# Fitting a minibinder to Arp2/3 complex subunit 5

The binder covers a mostly helical surface on plant actin-related protein 2/3 complex subunit 5. Leucine, isoleucine, methionine and tyrosine side chains form a hydrophobic patch there, accompanied by charged residues and short loops. The 63-residue minibinder lays two helices across it.

Target sequence: MADDEDNGSSVLDVDTYVETESPEVIIARIEGKSRQVERLLRIPQYTEALETALMDAPTQTRDERCKSANWLLVHRVLMATKDVDGLLMGLNPELHDILMKYLYRGLATGDRITCDLCLRLHEKLYDMAGIGCIMRAISDTQNLV

Starting binder: MTKEQKKELKRMVKIVKKLKKSKNEKAVKKLAKIFLKAFKKYFGLSEKESKEVKKLFDELLNQ

In silico complex, binder last:
Amino acid sequence: MADDEDNGSSVLDVDTYVETESPEVIIARIEGKSRQVERLLRIPQYTEALETALMDAPTQTRDERCKSANWLLVHRVLMATKDVDGLLMGLNPELHDILMKYLYRGLATGDRITCDLCLRLHEKLYDMAGIGCIMRAISDTQNLV
Amino acid sequence: MTKEQKKELKRMVKIVKKLKKSKNEKAVKKLAKIFLKAFKKYFGLSEKESKEVKKLFDELLNQ
Repeated sequence: MADDEDNGSSVLDVDTYVETESPEVIIARIEGKSRQVERLLRIPQYTEALETALMDAPTQTRDERCKSANWLLVHRVLMATKDVDGLLMGLNPELHDILMKYLYRGLATGDRITCDLCLRLHEKLYDMAGIGCIMRAISDTQNLV
Repeated sequence: MTKEQKKELKRMVKIVKKLKKSKNEKAVKKLAKIFLKAFKKYFGLSEKESKEVKKLFDELLNQ
């Protein structure tokens, strides 16, 4: 019977809401990425480590444990590299927007060393990727890191 | 200023306000300069318009 479709249908549309993954699944995936990042940093392969950290970032969860875990992984790679220009020159351009979001997260931490590093990276990334990258990262309220 | 311009400027100010909590005044000034440069270029502002936007940015930042 479709009588529930009438003017109250927005209440009945709750079932169209779909959780994609549990936080535990997302954390396990981040732990796998962390092991790969550690291997790549020992070689070392900094750009590949950064791509691993950025790929499949937990933007589709509201769980801060997931978001913080992946931020720590990104931060680890950024702190390990000495050649910022080389890091960014090799980075897959499809990852520029997600990296820019992480730089804004880093700038918001209040840690002096992290802020200085993220600002340096932000300037270089802006020089490479243009103003569109800044504007897309700022405007996106749906895929937060 | 258009509605869109005001919306984006306020988002930029919000990000810089979060950075101000770090008490890293150098980082705040650097980010603000980058944002205002990007804003000017993205919206095609004249130098005069850019100065007006900077004044508004600074006013919003200090609220």

All structures and binding outcomes here are computed, and none has been tested by experiment.

Each candidate is made from the reference, the best design so far, and compared with it. Residues numbered above 100 belong to the target, and all others to the binder.

## The inner faces of the helices

Does R11Y + L19V bring stronger predicted binding than the starting design?

Result: No, predicted binding weakens. In the reference, Arg11 on helix 1 lies against Ile138 and hydrogen-bonds to the Ser139 backbone, while Leu19 meets Leu107 and Cys115. The candidate cannot be placed reliably, so its contacts are unknown.

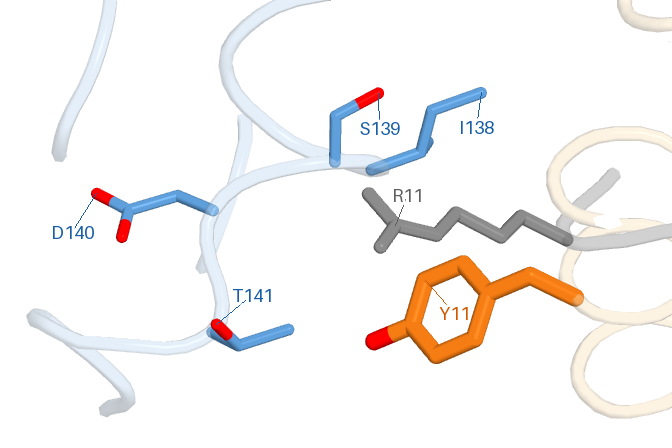
R11Y near target Ile138, Ser139 and Thr141, with the old side chain gray, the new one orange and target residues blue. Only one of the repeated predictions is pictured each time, with dashes for its possible hydrogen bonds; the discussion ignores those that don't recur across predictions.

Can R11I + F35M out-bind the reference in the model?

Result: No, it falls short. Phe35 on helix 2 normally rests against Tyr104, Ile134 and Ile138. Losing its ring or the Arg11 hydrogen bond could matter, but no dependable pose emerges.

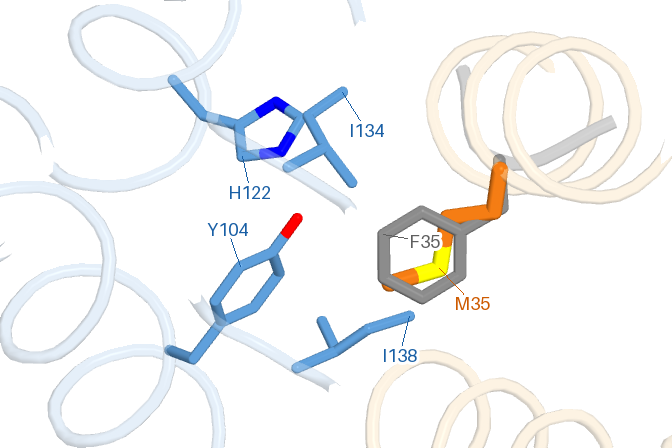
F35M beside target Tyr104, Ile134 and Ile138.

Does L19F + K41R lose predicted affinity?

Result: Yes, predicted affinity is lost. Phenylalanine may be too bulky for Leu19's place by Leu107 and Cys115, whereas Lys41 only grazes Ile131. With the candidate's position uncertain, crowding remains a guess.

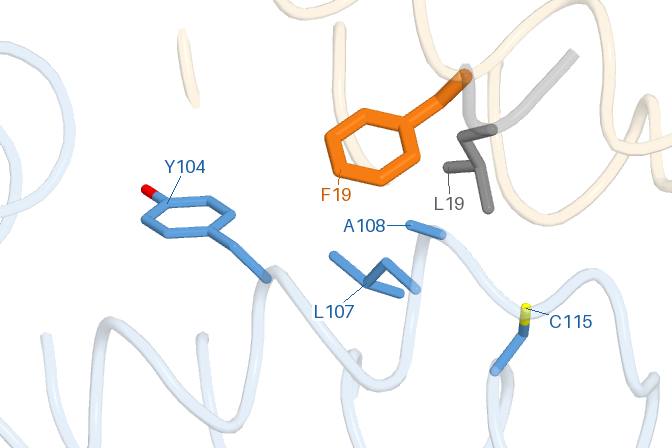
L19F beside target Leu107, Ala108 and Cys115.

Does E8K + K30R strengthen modeled binding?

Result: No, modeled binding weakens. Glu8 contacts Met135 and hydrogen-bonds to Ser139 in the reference, and Lys30 lies on Leu119. Reversing the charge at position 8 might disrupt that bond, though the new arrangement is unresolved.

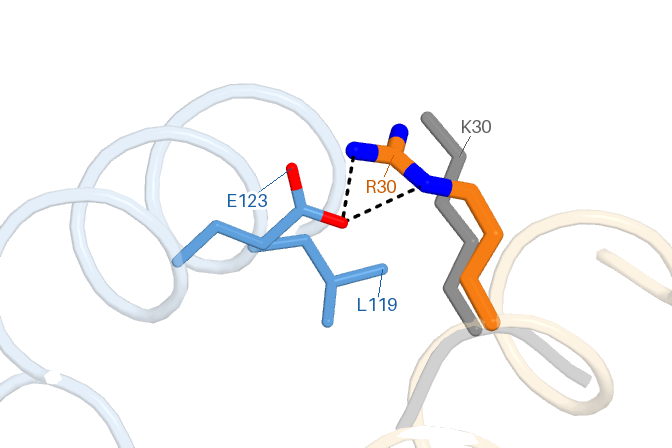
K30R beside target Leu119 and Glu123.

Can E8F + L19F be expected to out-bind the reference?

Result: No, it does worse. One ring replaces the carboxylate that bonds to Ser139, and the other adds bulk near Leu107. Again, there is no trustworthy pose to explain the outcome.

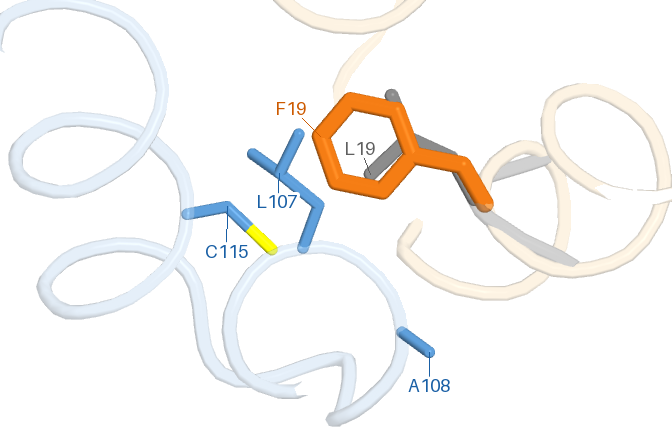
L19F laid onto the earlier design's pose, near target Leu107, Ala108 and Cys115.

## The rim and the hydrophobic center

Does K21R + K41E lose affinity in the model?

Result: No, it gains a great deal of predicted affinity, and both changes enter the reference. Lys21 has no steady partner, but Arg21 hydrogen-bonds to the Ala108 backbone, a role suited to its long side chain and several donors. Glu41 settles against Ile131, which lysine only brushes. Ser22 also gains Cys115 and Ala38 gains Ile134, while Leu19 leaves Leu107. Either change, or both, could be responsible.

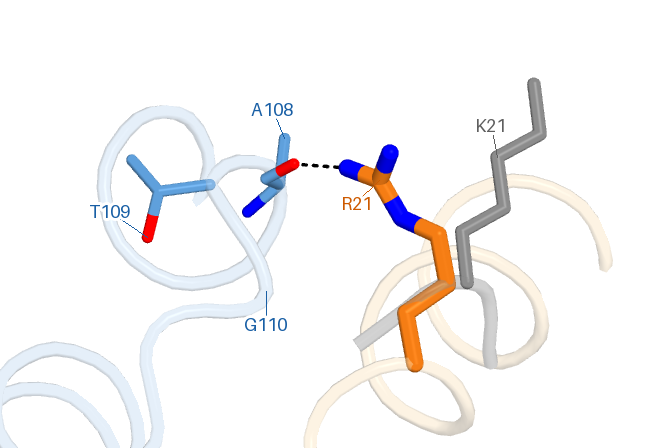
K21R beside target Ala108, Thr109 and Gly110.

Does L31F + Y42F bring stronger computed binding than this new reference?

Result: No, computed binding weakens sharply. Leu31 touches Leu119, and Phe31 additionally reaches Tyr104, Leu107 and His122. Phe42 keeps the tyrosine's Met135 contact, but Lys30 stops packing against Glu123. The larger residue at 31 may disturb the fit, or the hydroxyl at 42 may matter.

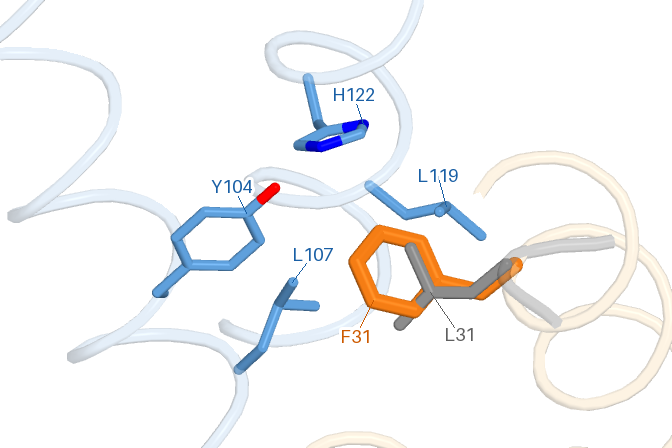
L31F among target Tyr104, Leu107, Leu119 and His122.

Can R11H + K14E out-bind the reference, as modeled?

Result: No, it falls short. His11 keeps the Ile138 contact and adds a hydrogen bond to that residue's backbone. Position 14 has no steady partner before or after, and Ala38 loses Ile134. The contacts at the changed positions do not explain the decline.

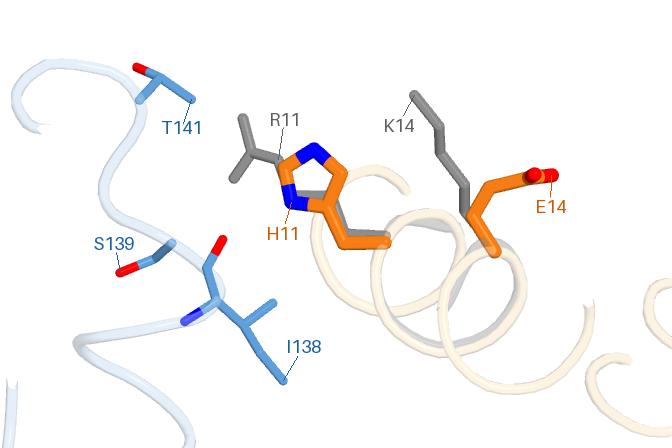
R11H + K14E with target Ile138, Ser139 and Thr141.

Is K18H + K30R predicted to lose affinity?

Result: Yes, predicted affinity drops. His18 stays on Ala108. Arg30 preserves the salt bridge that Lys30 now makes with Glu123, but its packing moves from Glu123 to Leu119. These similar contacts leave the cause unclear.

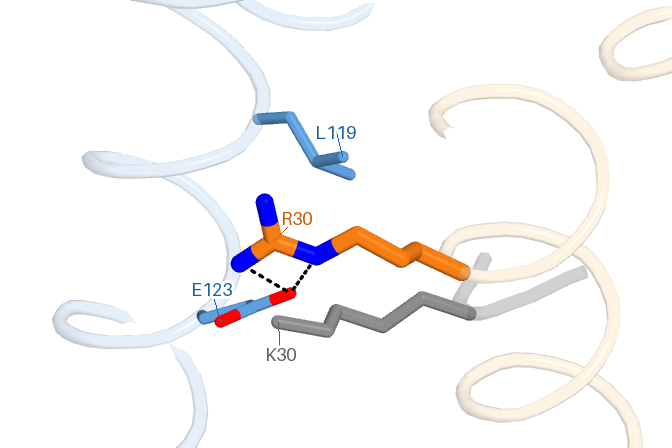
K30R with target Leu119 and Glu123.

Does K18R + S22T strengthen predicted binding?

Result: No, predicted binding weakens. Arg18 still rests on Ala108, while Thr22 trades serine's Cys115 contact for Gly110. Threonine's extra methyl group may fit poorly beside this target loop.

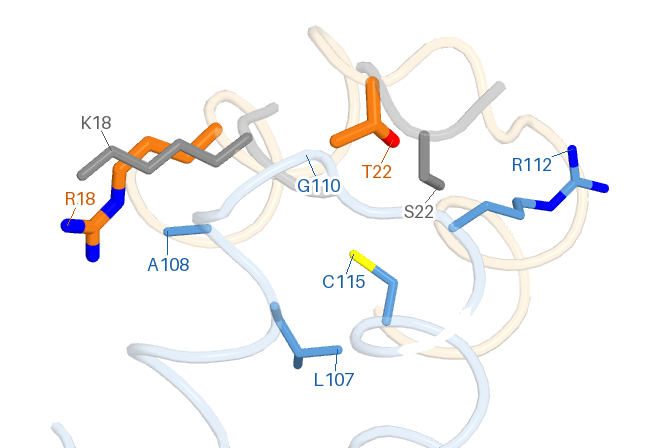
K18R + S22T near target Ala108, Gly110 and Cys115.

Can F35N + E41D out-bind the reference in the model?

Result: No, it falls far short. Asn35 hydrogen-bonds to Tyr104 but gives up the ring's packing against Tyr104, Ile134 and Ile138. Ile15 also loses Ile138, and Ser22 loses Cys115. Since Asp41 keeps Ile131, the likelier cause is a small polar residue at 35 facing a hydrophobic patch.

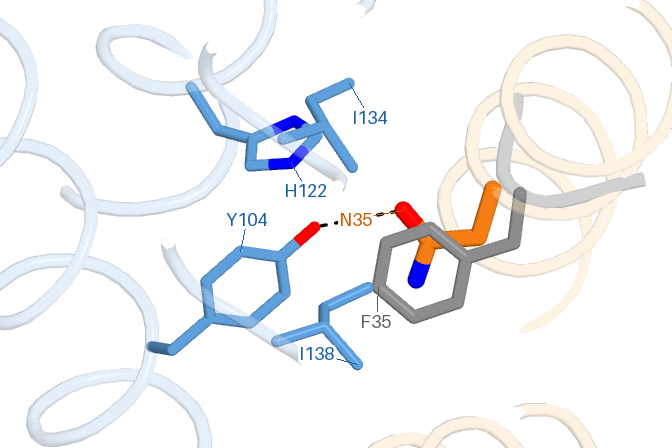
F35N beside target Tyr104, Ile134 and Ile138.

## Around target Ile131, Met135 and Ile138

Does E8D + F43Y lose computed affinity?

Result: No, it gains computed affinity and becomes the reference. Glu8 by now packs only against Ser139, whereas the shorter Asp8 meets Met135, Ile138 and Ser139. Arg11 gains Thr141 and a hydrogen bond to the Ile138 backbone, and Ile15 exchanges Ile138 for Leu107. Either ring at 43 merely skims Met135, which suggests, without proving, that aspartate contributes more.

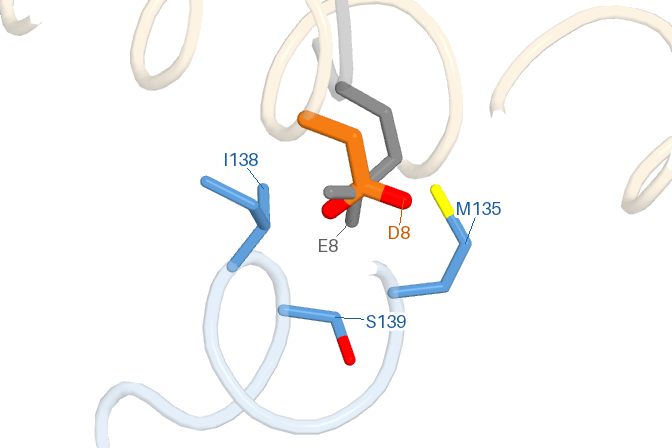
E8D beside target Met135, Ile138 and Ser139.

Does L19V + A38F bring stronger modeled binding than the updated reference?

Result: No, modeled binding weakens greatly. Val19 touches Leu107 instead of Cys115 and Leu119. Phe38 adds His122 and Tyr126 to alanine's Ile131 and Ile134, and the binder shifts. Glu41 gains a hydrogen bond to Tyr126, but Asp8 leaves Ile138 and Ser139, and Arg11 loses its bond to the target backbone. Helix 2 seems to gain contacts at the expense of helix 1.

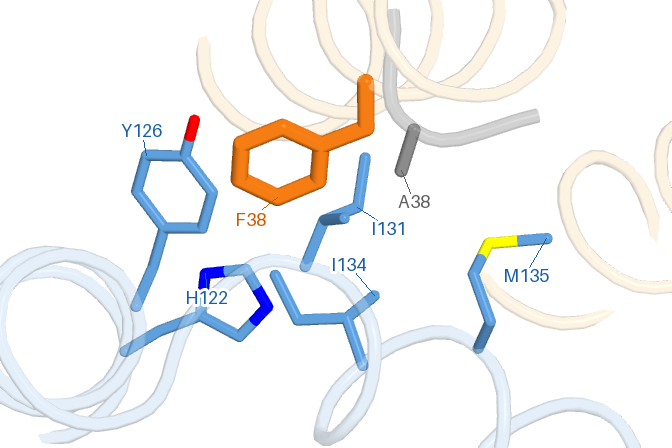
A38F among target His122, Tyr126, Ile131 and Ile134.

Can K18L + E41F be expected to out-bind the reference?

Result: No, it roughly ties, and the reference stays. Leu18 keeps Ala108 and Phe41 keeps Ile131, while Ile34 loses Tyr126. Making both positions hydrophobic apparently offers no net benefit.

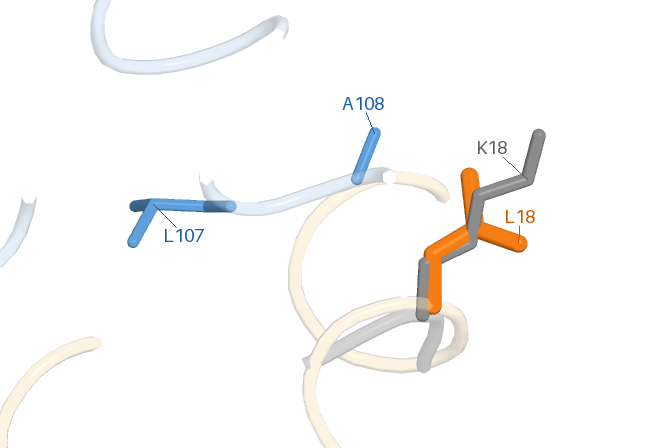
K18L beside target Leu107 and Ala108.

Does K7A + R11H lose predicted affinity?

Result: No, predicted affinity is about preserved, though neither change is kept. Ala7 gives up only glancing contacts with Ser139 and Thr141. His11 loses Thr141 but, like arginine, packs against Ile138 and bonds to its backbone. This hints that K14E hurt the earlier His11 candidate, although the references differ.

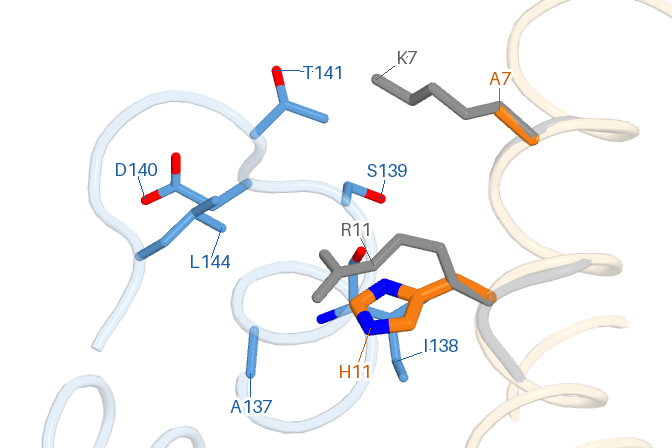
K7A + R11H near target Ile138, Ser139 and Thr141.

Does D8V + A38M strengthen computed binding?

Result: No, computed binding is much weaker. Val8 retains only Met135, and Met38 reaches the same isoleucines as alanine. Although Tyr43 gains Met135, Arg11 loses Thr141, Met12 loses Met135 and Ile15 loses Leu107. Removing the acid or adding bulk at 38 may unseat helix 1.

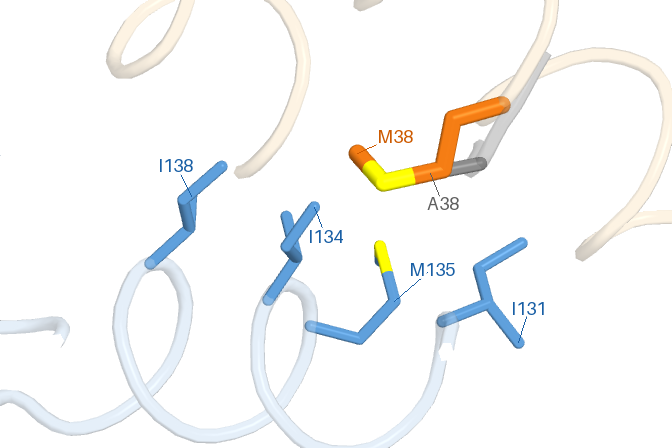
A38M beside target Ile131, Ile134 and Met135.

Can F39L + E41Q out-bind the reference, as modeled?

Result: No, it comes out about level and is not carried forward. Leu39, like phenylalanine, hardly reaches Met135. Gln41 stays on Ile131, while Ala38 loses Ile134. Together with the Phe41 tie, this suggests that position 41 does not need a negative charge.

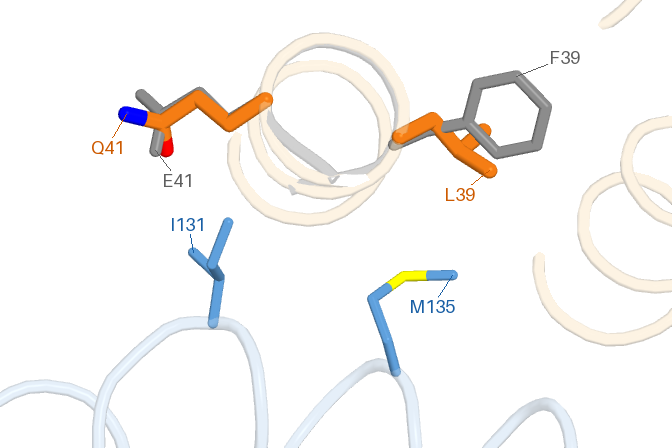
F39L + E41Q near target Ile131 and Met135.

## Helix 1 and the connecting loop

Is M12F + N24E predicted to lose affinity?

Result: Yes, the predicted loss is large. Flexible Met12 lies against Met135 and Ile138, but Phe12 finds no stable contact. In the binder's loop, Glu24 keeps Arg112 but loses asparagine's hydrogen bond to Asp116, plausibly because the two acids repel. The hydrogen bonds from Arg21 to Ala108 and from Ser22 to Gly110 also disappear.

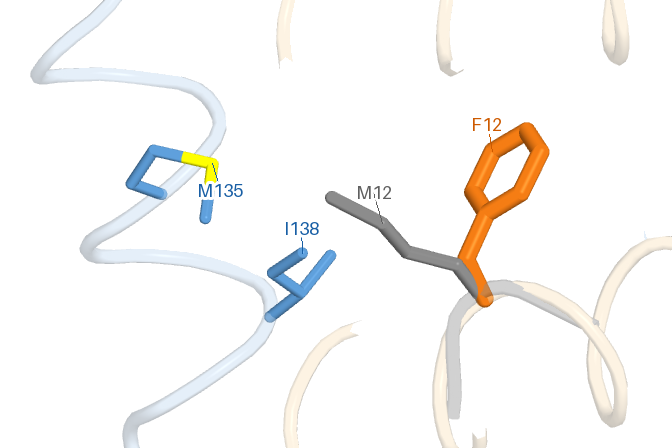
M12F with target Met135 and Ile138.

Does I15E + L19W bring stronger predicted binding?

Result: No, predicted binding weakens. Glu15 touches Ile138 in place of Tyr104 and Leu107. Trp19 takes up those two and Ala108, abandoning leucine's Cys115 and Leu119. Again Arg21 loses its bond to Ala108, and Ser22 its bond to Gly110. Both a charge on the hydrophobic patch and an oversized ring could contribute.

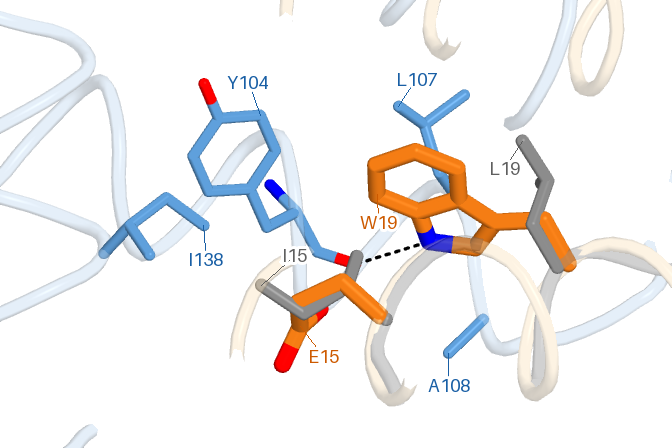
I15E + L19W near target Tyr104, Leu107, Ala108 and Ile138, with the old binder laid onto the new pose.

## The whole interface

The best design carries E8D + K21R + K41E + F43Y. It is predicted to bind far better than the start, and its interface is modeled with confidence.

Final binder: MTKEQKKDLKRMVKIVKKLKRSKNEKAVKKLAKIFLKAFKEYYGLSEKESKEVKKLFDELLNQ

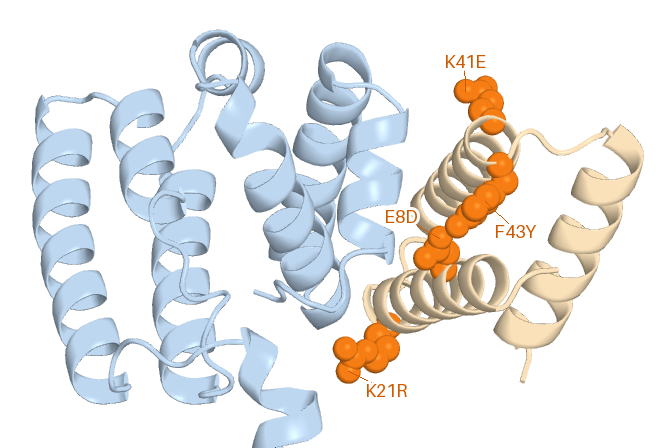
The final complex, with the target pale blue, the binder pale orange and side chains that differ from the start as orange spheres.

Because the changes come in pairs, preferences at single positions are inferences. The predictions favor a closely fitted hydrophobic center: aromatic Phe35 against Tyr104, Ile134 and Ile138, flexible Met12 against Met135 and Ile138, and small Ala38 against Ile131 and Ile134. Medium-sized aliphatic residues suit positions 15, 19 and 31.

Around that center, they favor polar side chains of the right reach: a short acid at 8, hydrogen-bond donors to the target backbone at 11 and 21, small Ser22 beside Gly110, Asn24 paired with Asp116, and Lys30 paired with Glu123. Positions 7, 18, 39 and 41 tolerate some substitutions, with glutamate, glutamine and phenylalanine all serving at 41.

The predictions argue against enlarging positions 31 or 38, resizing Leu19, putting polar residues at 15 or 35, removing the acid at 8, or placing an acid opposite Asp116. Extra contacts from a bulky side chain are not expected to help when they displace the hydrogen bonds at the rim.